Scientist: The target is the iron-sulfur subunit of ubiquinol-cytochrome c reductase from Bacillales. The site is largely loops, bordered by strands and a helix.

The target sequence is: MATYIGPLSELEKGEFPKKVSYKVKIKDAWTEQEIEGFVYINKNKEDNSLLIMSPVCTHLGCIVGEAELEMQKTGIRFFCPCHEGQYDEYGINVGGPPPRPLDIFDSYIQDGNVYIAVLSPIKREE

The starting minibinder, 63 residues long, is: GEPLTPEEREELYLYLQYSMEVVGLSESQARQNFQNYLQLPKEERRRMYERMLERLRAYRRRQ

Predicted starting complex, target first:
Amino acid sequence: MATYIGPLSELEKGEFPKKVSYKVKIKDAWTEQEIEGFVYINKNKEDNSLLIMSPVCTHLGCIVGEAELEMQKTGIRFFCPCHEGQYDEYGINVGGPPPRPLDIFDSYIQDGNVYIAVLSPIKREE
Amino acid sequence: GEPLTPEEREELYLYLQYSMEVVGLSESQARQNFQNYLQLPKEERRRMYERMLERLRAYRRRQ
Repeated sequence: MATYIGPLSELEKGEFPKKVSYKVKIKDAWTEQEIEGFVYINKNKEDNSLLIMSPVCTHLGCIVGEAELEMQKTGIRFFCPCHEGQYDEYGINVGGPPPRPLDIFDSYIQDGNVYIAVLSPIKREE
Repeated sequence: GEPLTPEEREELYLYLQYSMEVVGLSESQARQNFQNYLQLPKEERRRMYERMLERLRAYRRRQ
């Protein structure tokens, strides 16, 4: 399922990493509902492409937030409140119980608009 | 699920404050994470509760 996250020109501007919200309509056998999610986005070092990261902690699936400024001084950028999982600005696990980096999404760009498959995150290796 | 116990409601209250103020999550995201917290062994929950309280108090003092 392809989910719109915004125009490329806007996603490439500003400070990184950034938090970008999306909405998706979910239809199952019993219900139809709209849920809100988000991704963290940075730029890949090698080619400056968008690095689109899932906020789902790789330990037990909690949603990670941004680390407080004091933690950021030590290189921690994302923090999971469930078991204190810690990730850097590229979603690499740097502390706590997470066994691997945050998953990422491939993006599909059409007419300057960026889409991701929110149900198909790609695991990154330790 | 069953309704939250009084102890679990107290844990939820702290969990929401910590997750929203310190970690920057929305209420719905914090509530989703709380369901995972409830699956932890009771002793682990107690230790995390104490740590969250300590971090929240320290964060508030720095504000």

Colleague: Every structure and binding outcome we discuss is predicted rather than measured.

Scientist: Binder L25, in a loop, rests on target G65 and P81, while R62, in helix 3, forms a salt bridge with target E68. What would you expect L25F/R62L to do to binding?

Colleague: Weaken it greatly, by prediction. No reliable complex emerges. Added bulk or the lost charge pair could be responsible.

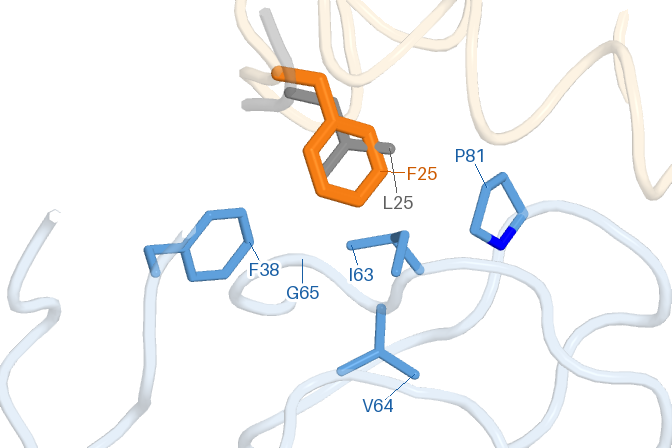
L25F near target G65 and P81, with the old side chain gray, the new one orange and target residues blue. Throughout, dashed lines are the polar contacts of just the one model drawn; the discussion ignores those that don't recur across predictions.

Scientist: In binder helix 2, Q29 touches target F38 and I63. N33 touches target C62, I63 and C82, and hydrogen-bonds to the I63 backbone. Say we engineer L25F/Q29L/N33F. Gain, loss, or no real change?

Colleague: A large predicted loss, with no clear placement. Phenylalanine cannot make that hydrogen bond, though any of these changes could contribute.

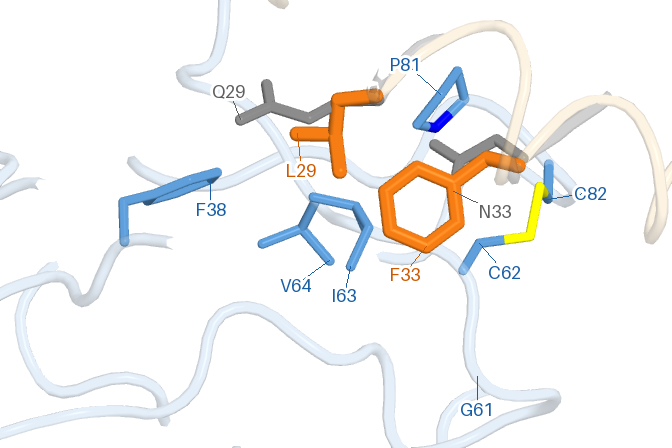
N33F and Q29L, laid onto the earlier pose, near target F38, C62 and I63.

Scientist: Binder R51, in helix 3, forms a salt bridge with target E84. Is R51V deleterious?

Colleague: Yes, predicted binding is weaker and the docking uncertain. Short, neutral valine presumably cannot replace the charge pair.

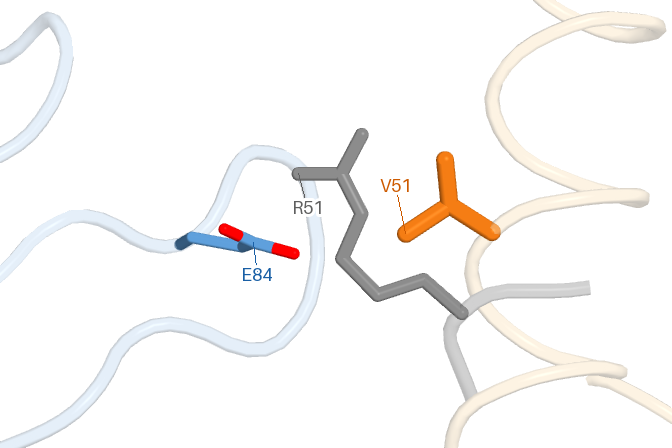
R51V beside target E84.

Scientist: Binder N36, in helix 2, touches target C62. What should N36K do, if anything?

Colleague: Probably nothing, the prediction says. Lysine also reaches target G61, apparently to little benefit, so the starting design stays.

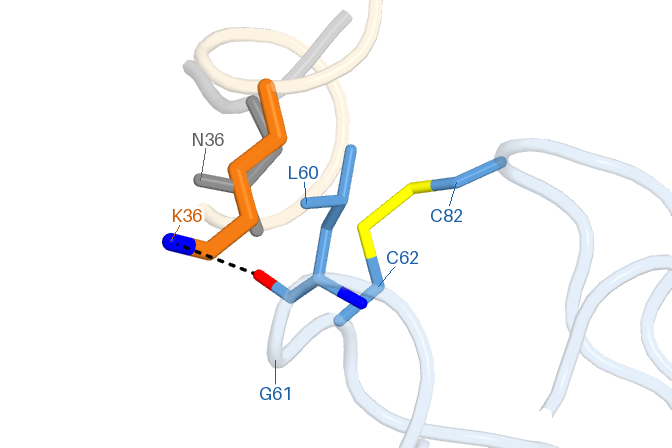
N36K near target G61 and C62.

Scientist: Binder R55, in helix 3, touches target M71 and pairs with target E84. Say we alter it along with Q29 and N33, making Q29Y/N33F/R55T. Gain or loss?

Colleague: A large computed loss, without a dependable pose. Removing both a hydrogen bond and a salt bridge is a plausible cause.

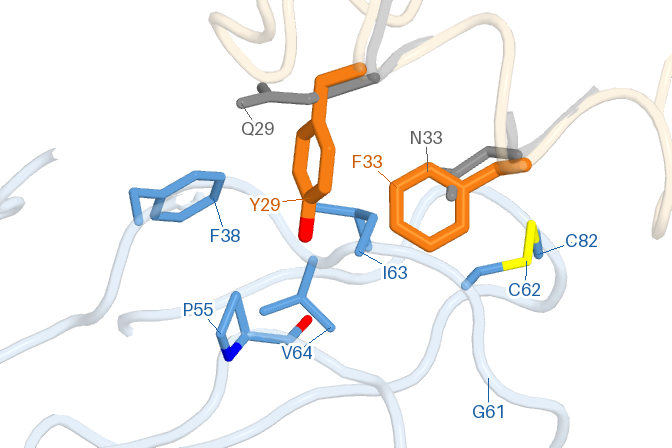
N33F and Q29Y, laid onto the earlier pose, near target F38, I63 and C82.

Scientist: Is N33S alone deleterious, at the residue bonded to the target's I63 backbone?

Colleague: Yes, severely in the prediction, which cannot place the binder reliably. Serine is polar but probably too short to preserve asparagine's bond and packing.

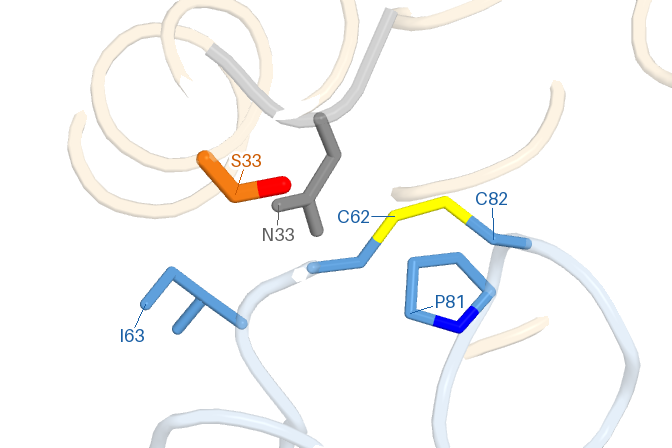
N33S near target C62, I63 and C82.

Scientist: Binder L53, in helix 3, has no stable target contact. What do you expect from L53R?

Colleague: Essentially unchanged predicted binding. Arginine finds no lasting partner either, which likely explains it, and is not kept.

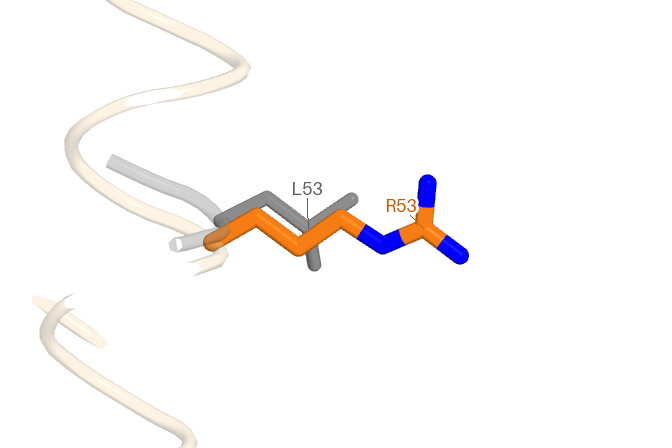
L53R, with no target residue close enough to draw.

Scientist: Binder Y15, in helix 1, grazes target P81 and C82. S28 and Q39, in helix 2, make no consistent contact. Say we introduce Y15F/S28R/Q39K. Gain, loss, or neither?

Colleague: A large predicted gain, making this the best design so far. F15 settles against P81 and C82, R28 brushes target E36, and K39 stays free. Binder M48 gains contact with target E84 and binder Y59 with target E68, while Q29 leaves target I63. Dropping the hydroxyl may suit the nonpolar patch, but this design cannot separate the changes.

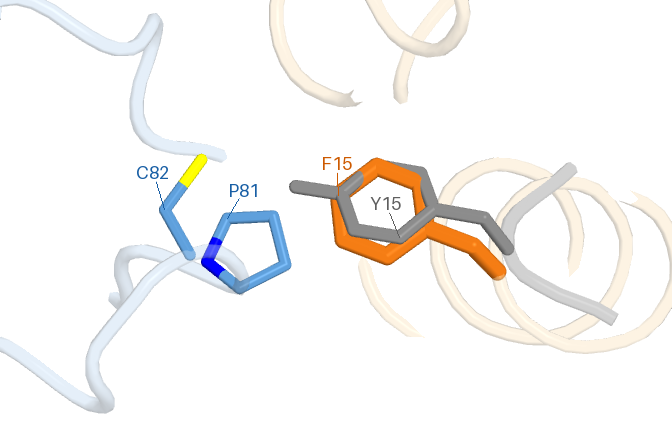
Y15F beside target P81 and C82.

Scientist: Binder Q29 now touches target F38, loop residue L40 touches target H83, and Y59, in helix 3, lies against target E68. Is Q29L/L40Q/Y59E deleterious?

Colleague: Yes, strongly, as modelled. No convincing complex forms. Glutamate may repel E68, and glutamine may cover H83 less well.

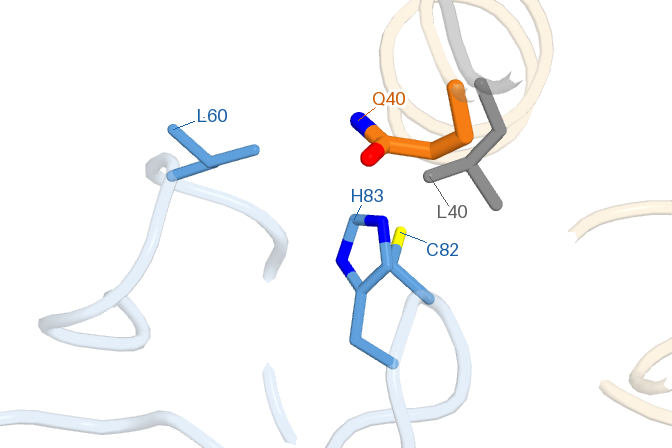
L40Q near target L60, C82 and H83.

Scientist: Binder L25 sits on target G65 and P81, and M48, in helix 3, on target H83 and E84. What would L25F/M48F do?

Colleague: Sharply weaken predicted binding, leaving the pose unresolved. Either ring may be too bulky for its place.

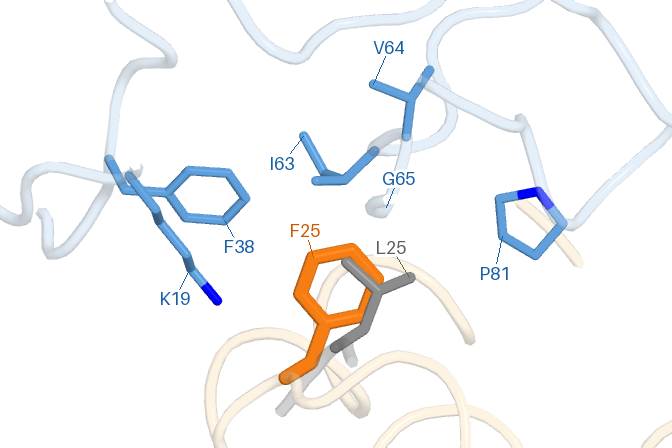
L25F near target F38, G65 and P81.

Scientist: Binder V23, in helix 1, touches target G65, F79 and P81, and shares a backbone hydrogen bond with target E66. Say we make V23L. Gain or loss?

Colleague: A large computed gain, and it is carried forward. Leucine keeps the same partners and bond, while binder Y18 and L25 lose contact with P81. The contacts don't explain the gain; perhaps the longer side chain fills the space better.

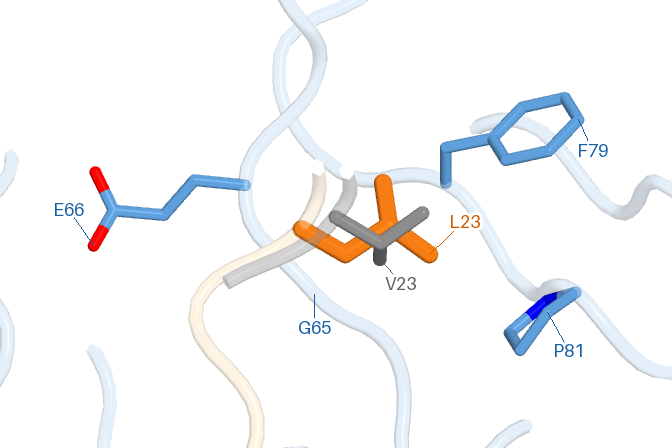
V23L among target G65, E66, F79 and P81.

Scientist: Binder R28 only brushes target E36. Is the reversal R28S deleterious?

Colleague: No, it is predicted to be neutral. Serine loses that touch, suggesting arginine contributes little. The best design so far retains R28.

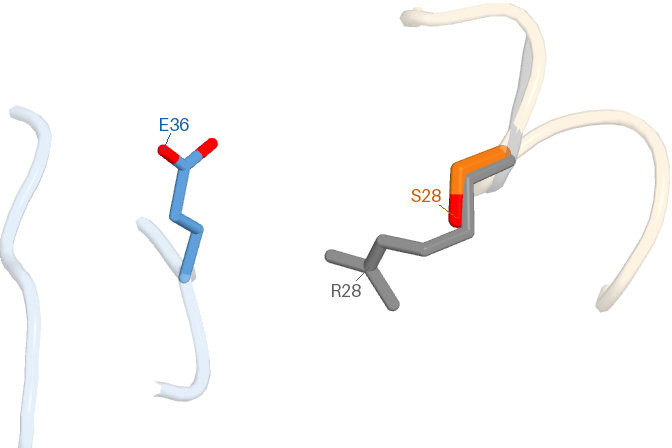
R28S near target E36.

Scientist: Binder F15 rests on target P81. What do you expect from the reversal F15Y?

Colleague: Much weaker modelled binding. Tyrosine still touches P81, but binder Y37 loses contact with target C82. This isolates F15 as important, probably because a hydroxyl fits poorly against this nonpolar surface.

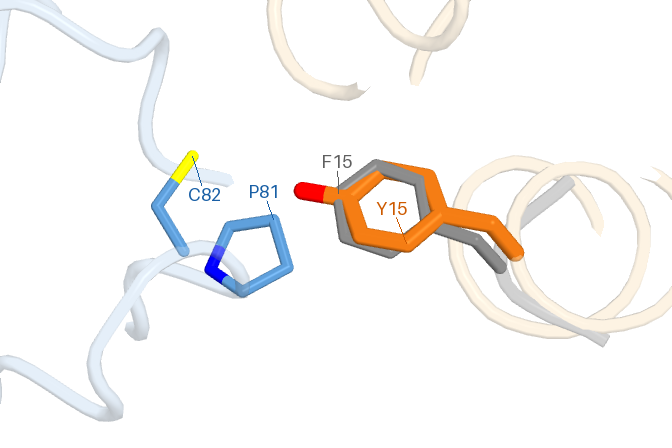
F15Y beside target P81 and C82.

Scientist: Binder L25 now touches target F38 and G65. In helix 3, M52 grazes target P81, and R62 pairs with target E68 and touches target E70. Say we engineer L25W/M52I/R62K. Gain, loss, or neither?

Colleague: A large predicted loss, with no trustworthy arrangement. Every design with an aromatic at 25 fares badly, suggesting crowding, but each carries other changes too.

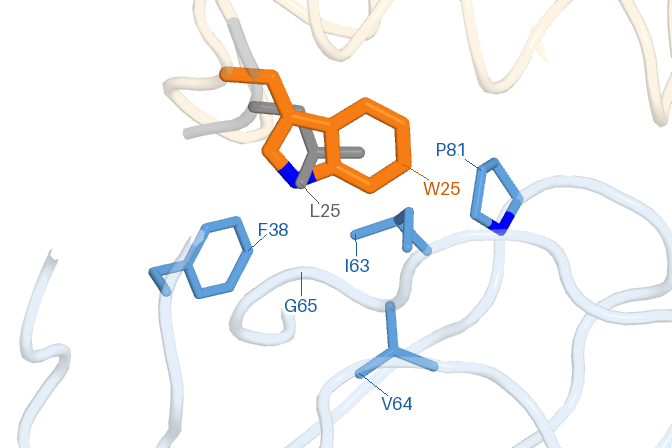
L25W near target F38, G65 and P81.

Scientist: Binder Y59 lies against target E68. Is Y59N deleterious?

Colleague: Yes, computed binding is weaker. Asparagine makes no lasting contact, and binder R62 loses both its E68 salt bridge and its contact with target E70. The ring may help hold this end of the helix in place.

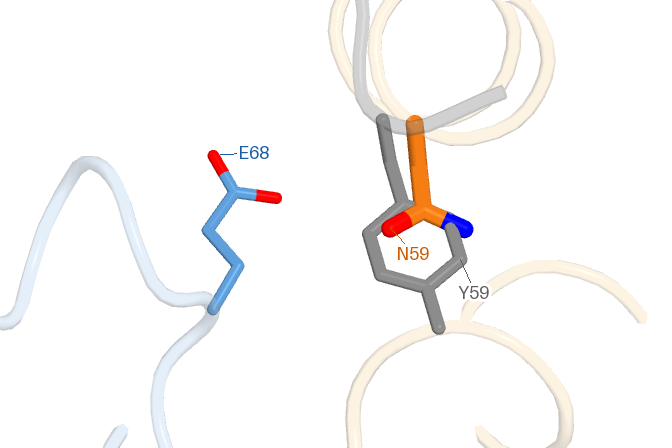
Y59N beside target E68.

Scientist: Binder N36 touches target C62, and M48 touches target H83 and E84. What would N36K/M48I do?

Colleague: Strengthen predicted binding, so both are kept. K36 reaches target G61 and C62, and I48 sits on target C82 and H83. Since N36K alone is neutral in the starting design, a snugger fit by isoleucine is the likelier cause, though it is never tested alone.

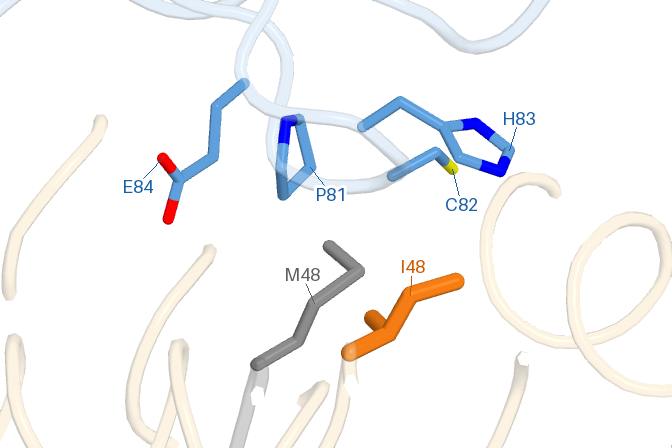
M48I near target C82, H83 and E84.

Scientist: Binder N33 bonds to target I63, R51 pairs with target E84, and Y59 touches target E68. Say we introduce N33L/R51E/Y59R. Gain or loss?

Colleague: A large modelled loss, and the placement becomes uncertain. Leucine cannot supply the hydrogen bond, and glutamate probably repels E84.

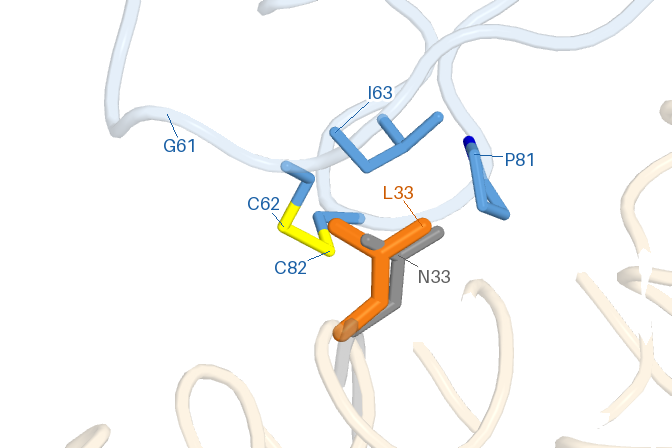
N33L, laid onto the earlier pose, near target C62, I63 and C82.

Scientist: Binder S19, in helix 1, grazes target P81, I48 covers target C82 and H83, and R62 meets target E68 and E70. Is S19I/I48F/R62D deleterious?

Colleague: Yes, predicted binding falls steeply, with no well-defined complex. The larger side chains may crowd the target loop, or aspartate may repel the glutamates.

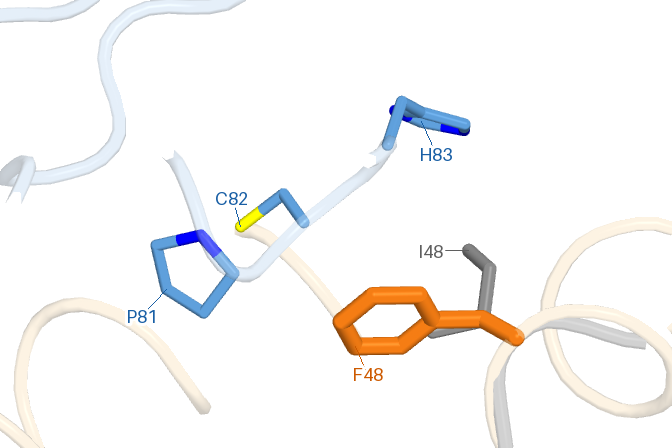
I48F near target P81, C82 and H83.

Scientist: Which design is best overall?

Colleague: The one carrying Y15F/V23L/S28R/N36K/Q39K/M48I. It has a confidently modelled interface and is predicted to bind far better than the start.

Its sequence is: GEPLTPEEREELYLFLQYSMEVLGLSERQARQNFQKYLKLPKEERRRIYERMLERLRAYRRRQ

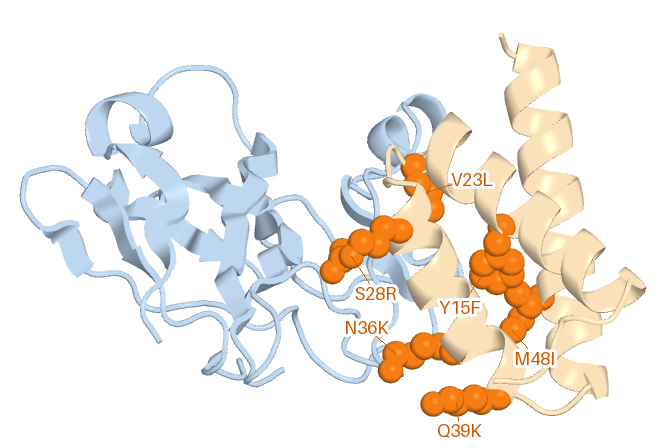
The final complex, with the target pale blue, the binder pale orange and side chains that differ from the start as orange spheres.

Scientist: So what does this target want from a binder?

Colleague: The predictions favor well-sized nonpolar side chains around target F79, P81, C82 and H83: phenylalanine at binder position 15, leucine at 23 and probably isoleucine at 48. They favor keeping the hydrogen bonds to the target backbone, from N33's side chain to I63 and from L23's backbone to E66. Along helix 3, they favor R51 facing target E84 and Y59 against target E68. Binder R55 and R62 pair with those same glutamates, though neither is tested alone. Binder positions 28, 36 and 53 tolerate the single changes tried.

They disfavor a hydroxyl on the ring at 15, shortening N33, and removing R51's charge or Y59's ring. Less certainly, because those changes come in groups, they also disfavor aromatics at 25 or 48 and acidic side chains opposite the target's glutamates.